# Minibinder substitutions against EngB

The target is the probable GTP-binding protein EngB, from bacteria.

Target sequence: MIIKSAEFVTSAVKPSQYPLAVLPEVAFAGRSNVGKSSLINTLLNRKRLVKTSSTPGRTQLINFFNINEAFFFVDIPGYGYARVPMAVKKKWGPMIETYITTRKTLKGVVLILDIRRIPGPEEMNMIDWLRHHDIPSVSVLTKSDKLSRSKQQKQLIKITNTLSANKDHFILFSAKSRQGKEKVWSAVKKLIF

Starting binder sequence: MTEAERQALQAARNWLTVARNPRVGREFLKNLKEEYPEVYALFLKYFSEEEMERYLEEYERLQ

Modelled complex:
């Protein structure tokens, strides 16, 4: 909850580049432009710590941030970016699979979804893959401020049904209003601690 | 400063925080010792194994 420090550590595409596997960590995954950087920055009380590449497809790296000298937040590059060459798309899957399957200190994945969209094949494949590898996950529905409460509930029902998941799996979040920040921290703390 | 020495100093800084949660602290020490024995040896210049176990036991009593 209280953030004493939050510092970028390194970027990586393969295990030899990861920081020492001694701190617990939680990774953040989601489609490009889903609001992942806004979520991370809101959790850390920062405006621009986590950045998105300004040029699609140039660098797709896993980014490690040291939080309070005690745990990492890991920023997984977004998937599904429309103008990414196929060669880059082919490398993304193996890179993420290697991270998730070899990183012994990974405690869970926060999957970021836009509440305004029904999850597609990429989202369903990610969830199935995390389940297959027994990686705990929590789903955060971003941009909840863009919908009325009535539409939020309608979308939550559709998303829950599409993903065959319990309603409790999802946390509604808005970076603008900071709605859901405490609930996301509670879920992240349970994964780490 | 060598890379291993830098890593040991960083581990010592991490220890001061992770020890407050004994489950995390014990896993931290296990991983450091098992996966990075050279770094662990340097890390012991900052904290003895006996001292670290006392901190973990105290925090376990506090829950």
């Amino acid at each position: 909850m209280i953030i004493k420090s939050a510092e970028f550590v390194t970027s990586a595409v393969k295990p030899s580049q990861y920081p020492l596997a001694v701190l617990p960590e939680v990774a953040f995954a989601g489609r490009s432009n889903v609001g992942k950087s806004s979520l991370i920055n809101t959790l850390l009380n920062r405006k621009r710590l986590v950045k998105t590449s300004s040029t699609p497809g140039r660098t797709q790296l896993i980014n490690f941030f040291n939080i309070n000298e005690a745990f990492f937040f890991v920023d997984i590059p977004g998937y599904g970016y429309a103008r990414v060459p196929m060669a880059v798309k082919k490398k993304w899957g193996p890179m993420i699979e290697t991270y998730i399957t070899t990183r012994k200190t990974l405690k869970g994945v926060v999957l970021i979804l836009d509440i305004r969209r029904i999850p597609g094949p990429e989202e369903m494949n990610m969830i199935d893959w995390l389940r297959h590898h027994d990686i705990p996950s929590v789903s955060v529905l971003t941009k909840s401020d863009k919908l009325s409460r009535s539409k939020q509930q309608k979308q939550l029902i559709k998303i829950t049904n599409t993903l065959s998941a319990n309603k409790d799996h999802f946390i509604l979040f808005s970076a603008k209003s900071r709605q859901g920040k405490e609930k996301v921290w509670s879920a992240v703390k349970k994964l780490i601690f | 400063m060598t890379e291993a020495e830098r890593q040991a100093l960083q581990a010592a800084r991490n220890w001061l925080t992770v020890a407050r949660n004994p489950r995390v602290g014990r896993e931290f020490l296990k991983n450091l010792k098992e996966e990075y024995p050279e770094v662990y040896a340097l890390f012991l210049k900052y904290f003895s194994e006996e001292e670290m176990e006392r901190y973990l036991e105290e925090y376990e009593r506090l829950q």

All structures and binding changes described here are computed predictions, not experimental observations.

Trial 1. Change: Tyr36→Asp. Verdict: predicted neutral for binding. In the starting design, which is the first incumbent, this binder loop residue lies against the target's Leu20, Ala21 and Val22 and hydrogen-bonds to the Ala21 backbone. The small, charged aspartate only grazes Leu20. New contacts elsewhere may compensate: the binder's Glu35 takes over the backbone hydrogen bond, while its Asn31 packs against target Lys104 and its Glu34 forms a salt bridge with that lysine. Tyr36 stays.

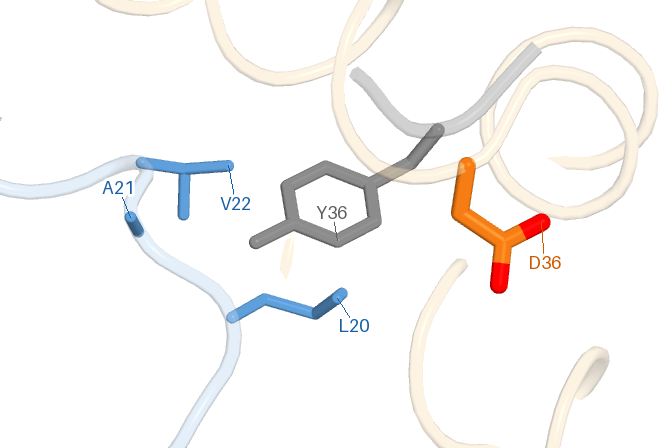
Tyr36→Asp beside target Leu20, Ala21 and Val22, with the old side chain in gray, the new one in orange and target residues in blue. In every panel, a dashed line is a polar contact in that particular model; the text counts only contacts that most of the models share.

Trial 2. For the binder carrying Tyr36→Asn, association with the target is predicted to be disfavored relative to the incumbent. The variant cannot be placed reliably on the target. Losing the ring that covers target Leu20 to Val22 is a plausible cost, but the similarly sized aspartate is tolerated, so size alone does not explain the result. The substitution is dropped.

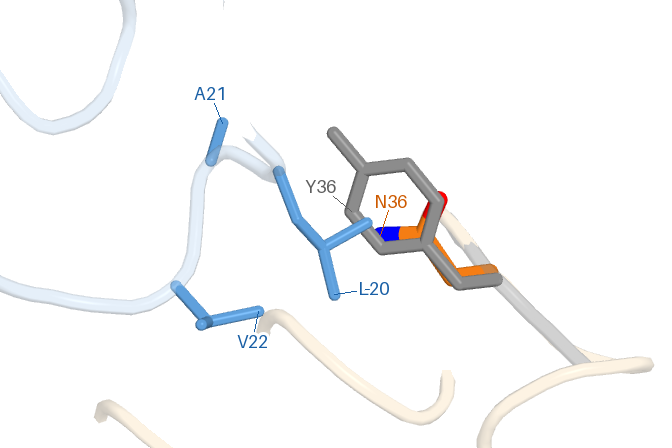
Tyr36→Asn with target Leu20, Ala21 and Val22.

Trial 3. Asn31→Asp/Tyr36→Phe likely makes a much looser binder than the incumbent. No dependable pose emerges. Asn31, in the binder's second helix, rests on target Val22, so aspartate would put a charge beside a nonpolar side chain. Phenylalanine keeps the ring at position 36 but lacks the hydroxyl. Either change could be responsible, and neither is kept.

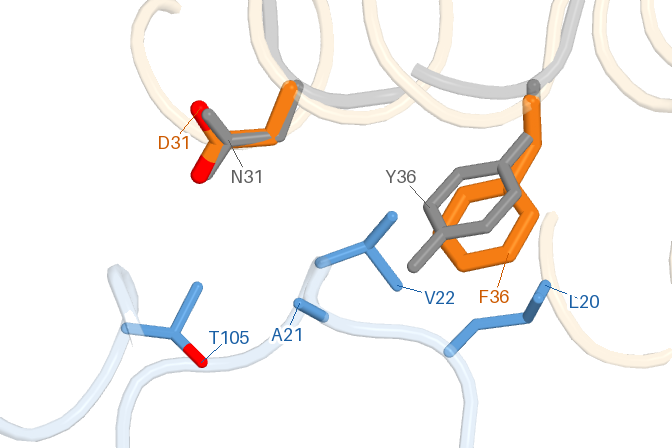
Asn31→Asp/Tyr36→Phe laid onto the earlier design's pose, with target Leu20, Ala21, Val22 and Thr105.

Trial 4. The Arg23→Lys mutant should, by prediction, bind the target about as well as the incumbent does. Arg23, in the binder's second helix, hydrogen-bonds to the backbone of the target's last residue, Phe193. Lysine keeps the positive charge but makes only glancing contact there, which suggests that this hydrogen bond contributes little. Arg23 is retained.

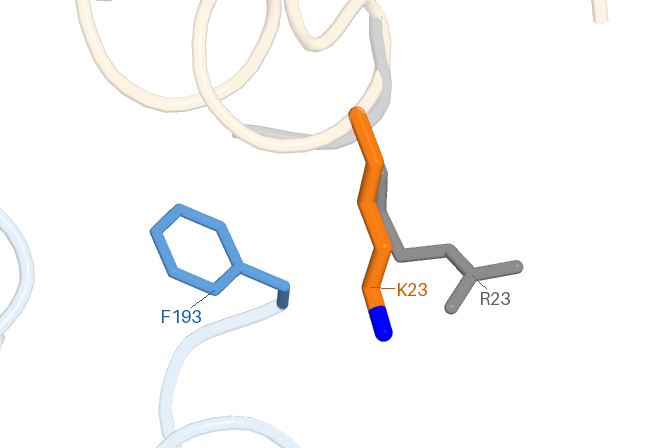
Arg23→Lys next to target Phe193.

Trial 5. Calculations indicate that Phe28→Tyr disfavors complex formation. Phe28, in the binder's second helix, sits against the target's Val22 and Leu23, whereas the tyrosine variant has no trustworthy pose. The added hydroxyl may crowd this nonpolar contact or be buried without a hydrogen-bonding partner. The incumbent stands.

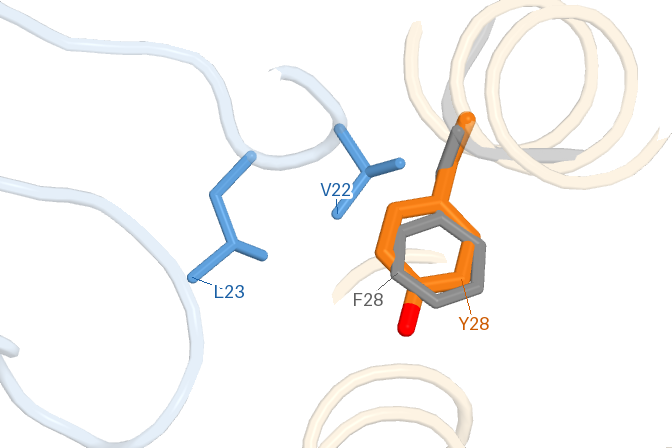
Phe28→Tyr with target Val22 and Leu23.

Trial 6. The Glu35→Asp variant's predicted engagement with the target intensifies. Both acids, at the end of the binder's second helix, form a salt bridge with target Lys104, so the contacts do not explain the gain. One possibility is that the shorter side chain gives up less flexibility on pairing. This variant becomes the incumbent.

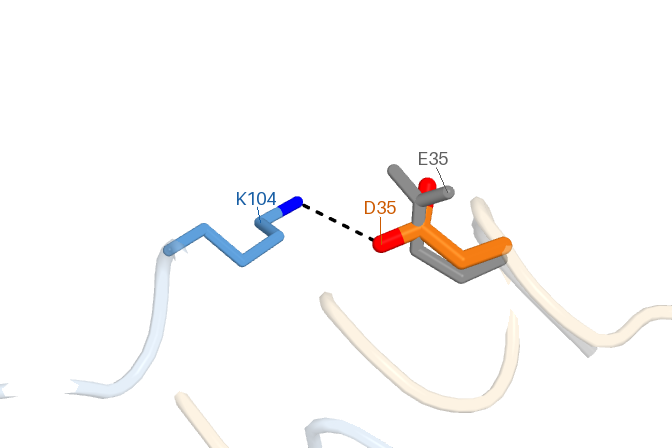
Glu35→Asp and target Lys104.

Trial 7. Change: Val18→Gln/Glu27→Trp. Verdict: predicted to be strongly destabilizing for binding. In the incumbent, Val18 in the first helix packs against target Ala70, and Glu27 in the second forms a salt bridge with target Lys107. The variant, which cannot be positioned with confidence, replaces a compact nonpolar group with a longer polar one and an acid with a bulky neutral ring. The two effects cannot be separated, and both substitutions are discarded.

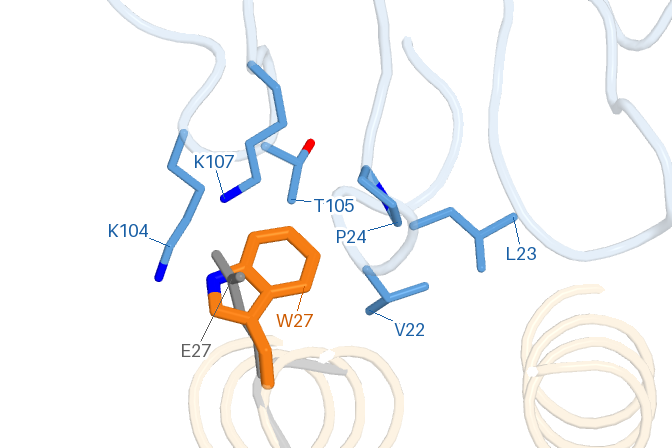
Glu27→Trp laid onto the earlier design's pose, with target Val22, Leu23, Pro24, Lys104, Thr105 and Lys107.

Trial 8. For the binder carrying Val18→Tyr/Glu34→Arg, computed association is heavily disfavored relative to the incumbent. Its placement on the target is uncertain. Binder Glu34 has no steady target contact, although arginine would bring positive charge near the bridge to target Lys104. This pair and the previous one both enlarge binder Val18, hinting at limited room beside target Ala70, but neither isolates that change. The incumbent is unchanged.

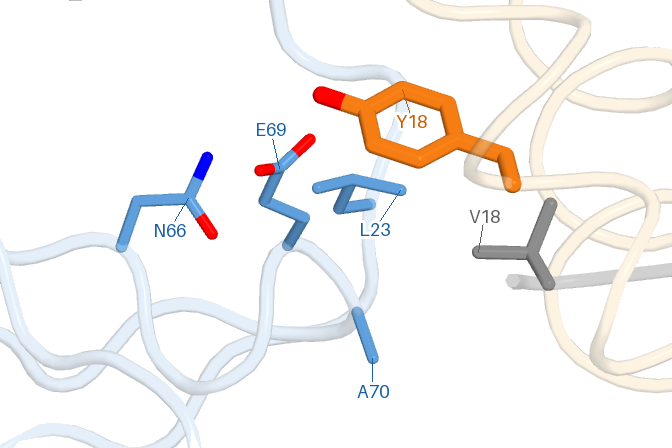
Val18→Tyr with target Leu23, Asn66, Glu69 and Ala70.

Trial 9. Thr17→Val is predicted to make a tighter binder than the incumbent. Both residues pack from the binder's first helix onto target Ala70. Valine has nearly the shape of threonine, with a methyl in place of the hydroxyl, which probably suits the nonpolar alanine better. The gain comes even though the salt bridge between binder Arg13 and target Glu69 is lost. Val17 is carried forward.

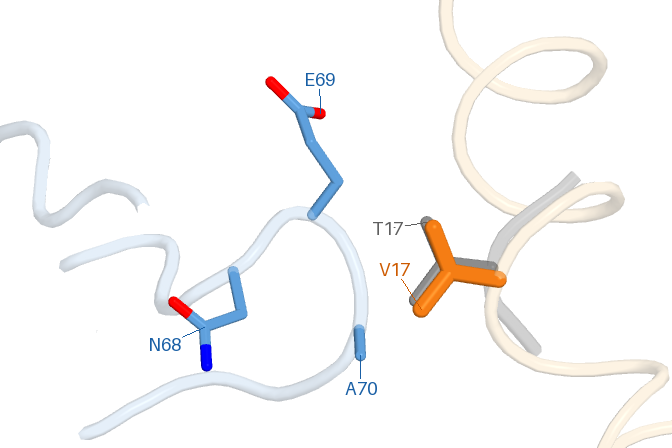
Thr17→Val with target Asn68, Glu69 and Ala70.

Trial 10. The Asn31→Tyr mutant is expected to bind more avidly than the incumbent. At this stage, binder Asn31 touches target Val22 and hydrogen-bonds to target Lys104. Tyrosine gives up that bond but packs against Val22, Lys104 and Thr105. A broad ring spanning these two target loops appears to be worth more than the polar contact, and Tyr31 joins the incumbent.

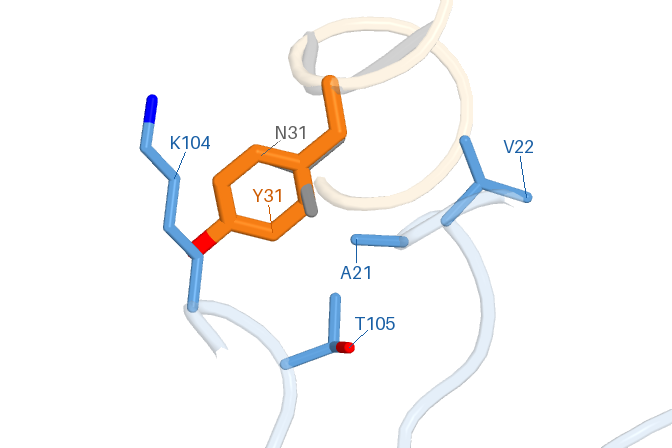
Asn31→Tyr with target Ala21, Val22, Lys104 and Thr105.

Trial 11. Calculations indicate that Asn14→Ser favors complex formation. Asn14, in the binder's first helix, rests on target Leu23 and hydrogen-bonds to both the backbone and the side chain of target Glu69. Serine keeps the packing and the backbone bond only. The side-chain bond thus seems dispensable, and the smaller residue may fit more comfortably. Ser14 is adopted.

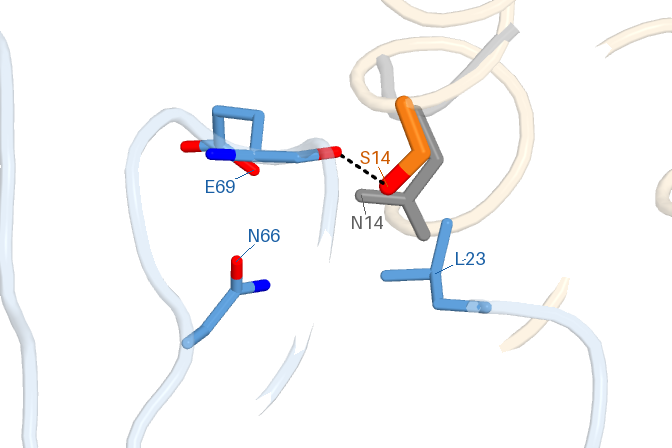
Asn14→Ser with target Leu23, Asn66 and Glu69.

Trial 12. The Leu9→Ala/Asn21→His variant's modelled engagement with the target intensifies. Binder position 9, in the first helix, has no lasting target contact with either residue. In the loop after that helix, Asn21 only brushes target Phe193, whereas histidine packs against it, and binder Arg23 loses its hydrogen bond to the Phe193 backbone. Contact between the two rings is a plausible source of the gain, but neither substitution is tested alone. Both are kept.

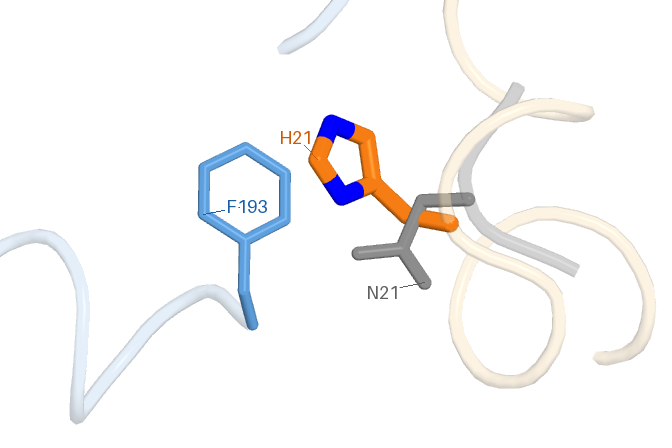
Asn21→His beside target Phe193.

Trial 13. Change: Gln7→Glu/Val24→Ala. Verdict: predicted to be severely destabilizing for binding. Binder position 7, in the first helix, still touches target Leu20 but now carries a charge. Val24, in the second helix, contacts target Pro24 and Phe193, while alanine reaches only Pro24. Binder Val18 also shifts from target Ala70 to Leu23, suggesting that the helices seat differently. Lost nonpolar packing, the new charge or both could be the cause. The pair is rejected.

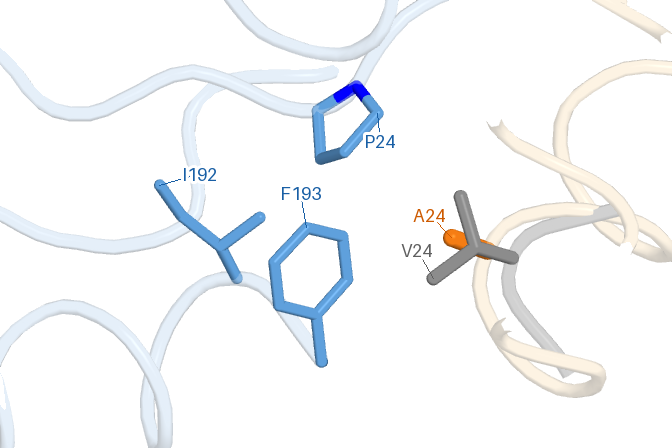
Val24→Ala with target Pro24, Ile192 and Phe193.

Trial 14. For the binder carrying Val39→Phe, predicted association is far less favorable than for the incumbent. Val39, in the binder's third helix, hardly reaches target Leu20. Phenylalanine does pack on it, but binder Gln7 loses its own contact with that leucine. The large ring may displace its neighbors or disturb the helical bundle, outweighing the contact it adds. Val39 stays.

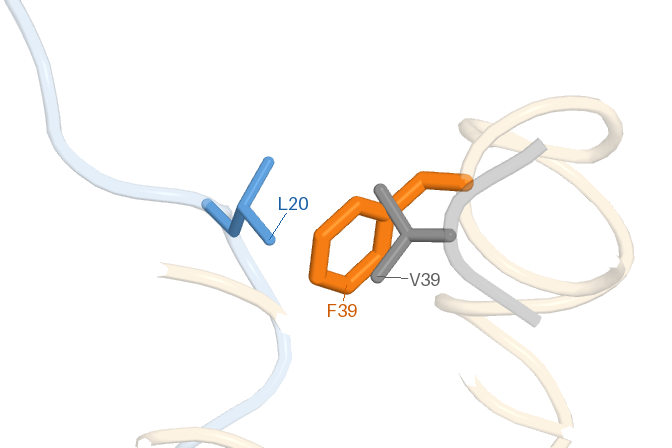
Val39→Phe next to target Leu20.

Trial 15. Leu16→Ala/Phe47→Tyr is predicted to make a tighter binder than the incumbent. Neither binder position, 16 in the first helix or 47 in a loop, touches the target consistently before or after, so the contacts offer no explanation. An indirect effect through the binder's fold is possible. Both substitutions are carried forward.

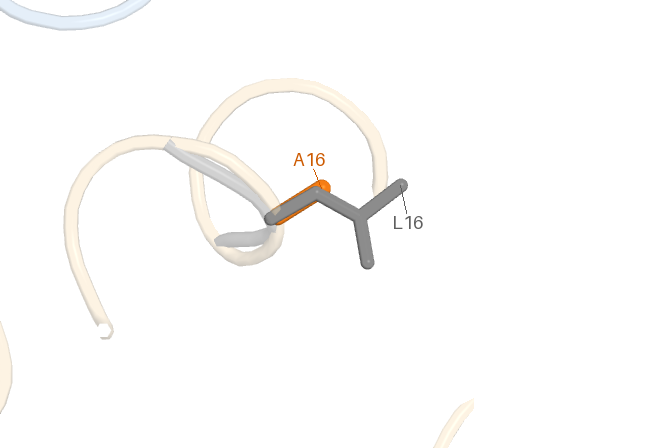
Leu16→Ala, with no target residue close enough to be drawn.

The best design overall is the trial 15 variant, which carries Leu9→Ala/Asn14→Ser/Leu16→Ala/Thr17→Val/Asn21→His/Asn31→Tyr/Glu35→Asp/Phe47→Tyr. It is predicted to bind far better than the starting design, and its interface is modelled with confidence. The salt bridge from binder Arg13 to target Glu69 and the hydrogen bond from binder Arg23 to the target Phe193 backbone are both present again.

Final binder sequence: MTEAERQAAQAARSWAVVARHPRVGREFLKYLKEDYPEVYALFLKYYSEEEMERYLEEYERLQ

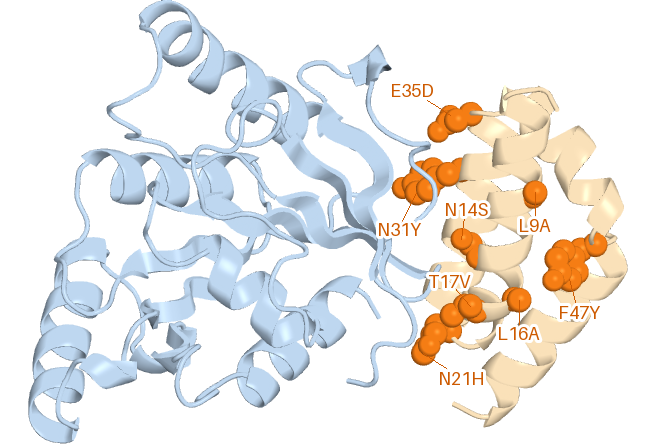
The final complex, with the target in pale blue, the binder in pale orange and side chains that differ from the start as orange spheres.

The predictions favor a binder that covers the target's nonpolar loop from Leu20 to Pro24 with close-fitting side chains. Binder Phe28, Leu32 and Tyr36 gather around target Val22, and an aromatic residue at binder position 31 extends that cover to target Lys104 and Thr105. Compact residues suit the first helix, with Val17 and Val18 against target Ala70 and Ser14 bonding to the target Glu69 backbone. Binder Val24 and His21 meet target Phe193. Acids pair with the target's lysines: Glu27 with Lys107, and Asp35, preferred over glutamate, with Lys104.

The predictions argue against a hydroxyl on the ring at binder position 28, phenylalanine at 39 and asparagine at 36, although aspartate is tolerated at 36. On the weaker evidence of paired substitutions, they also discourage enlarging Val18, shrinking Val24, replacing Glu27 with a bulky ring, reversing the charge at 34, or placing an acid at 7 or 31. Overall, snug packing appears to count for more here than keeping every hydrogen bond.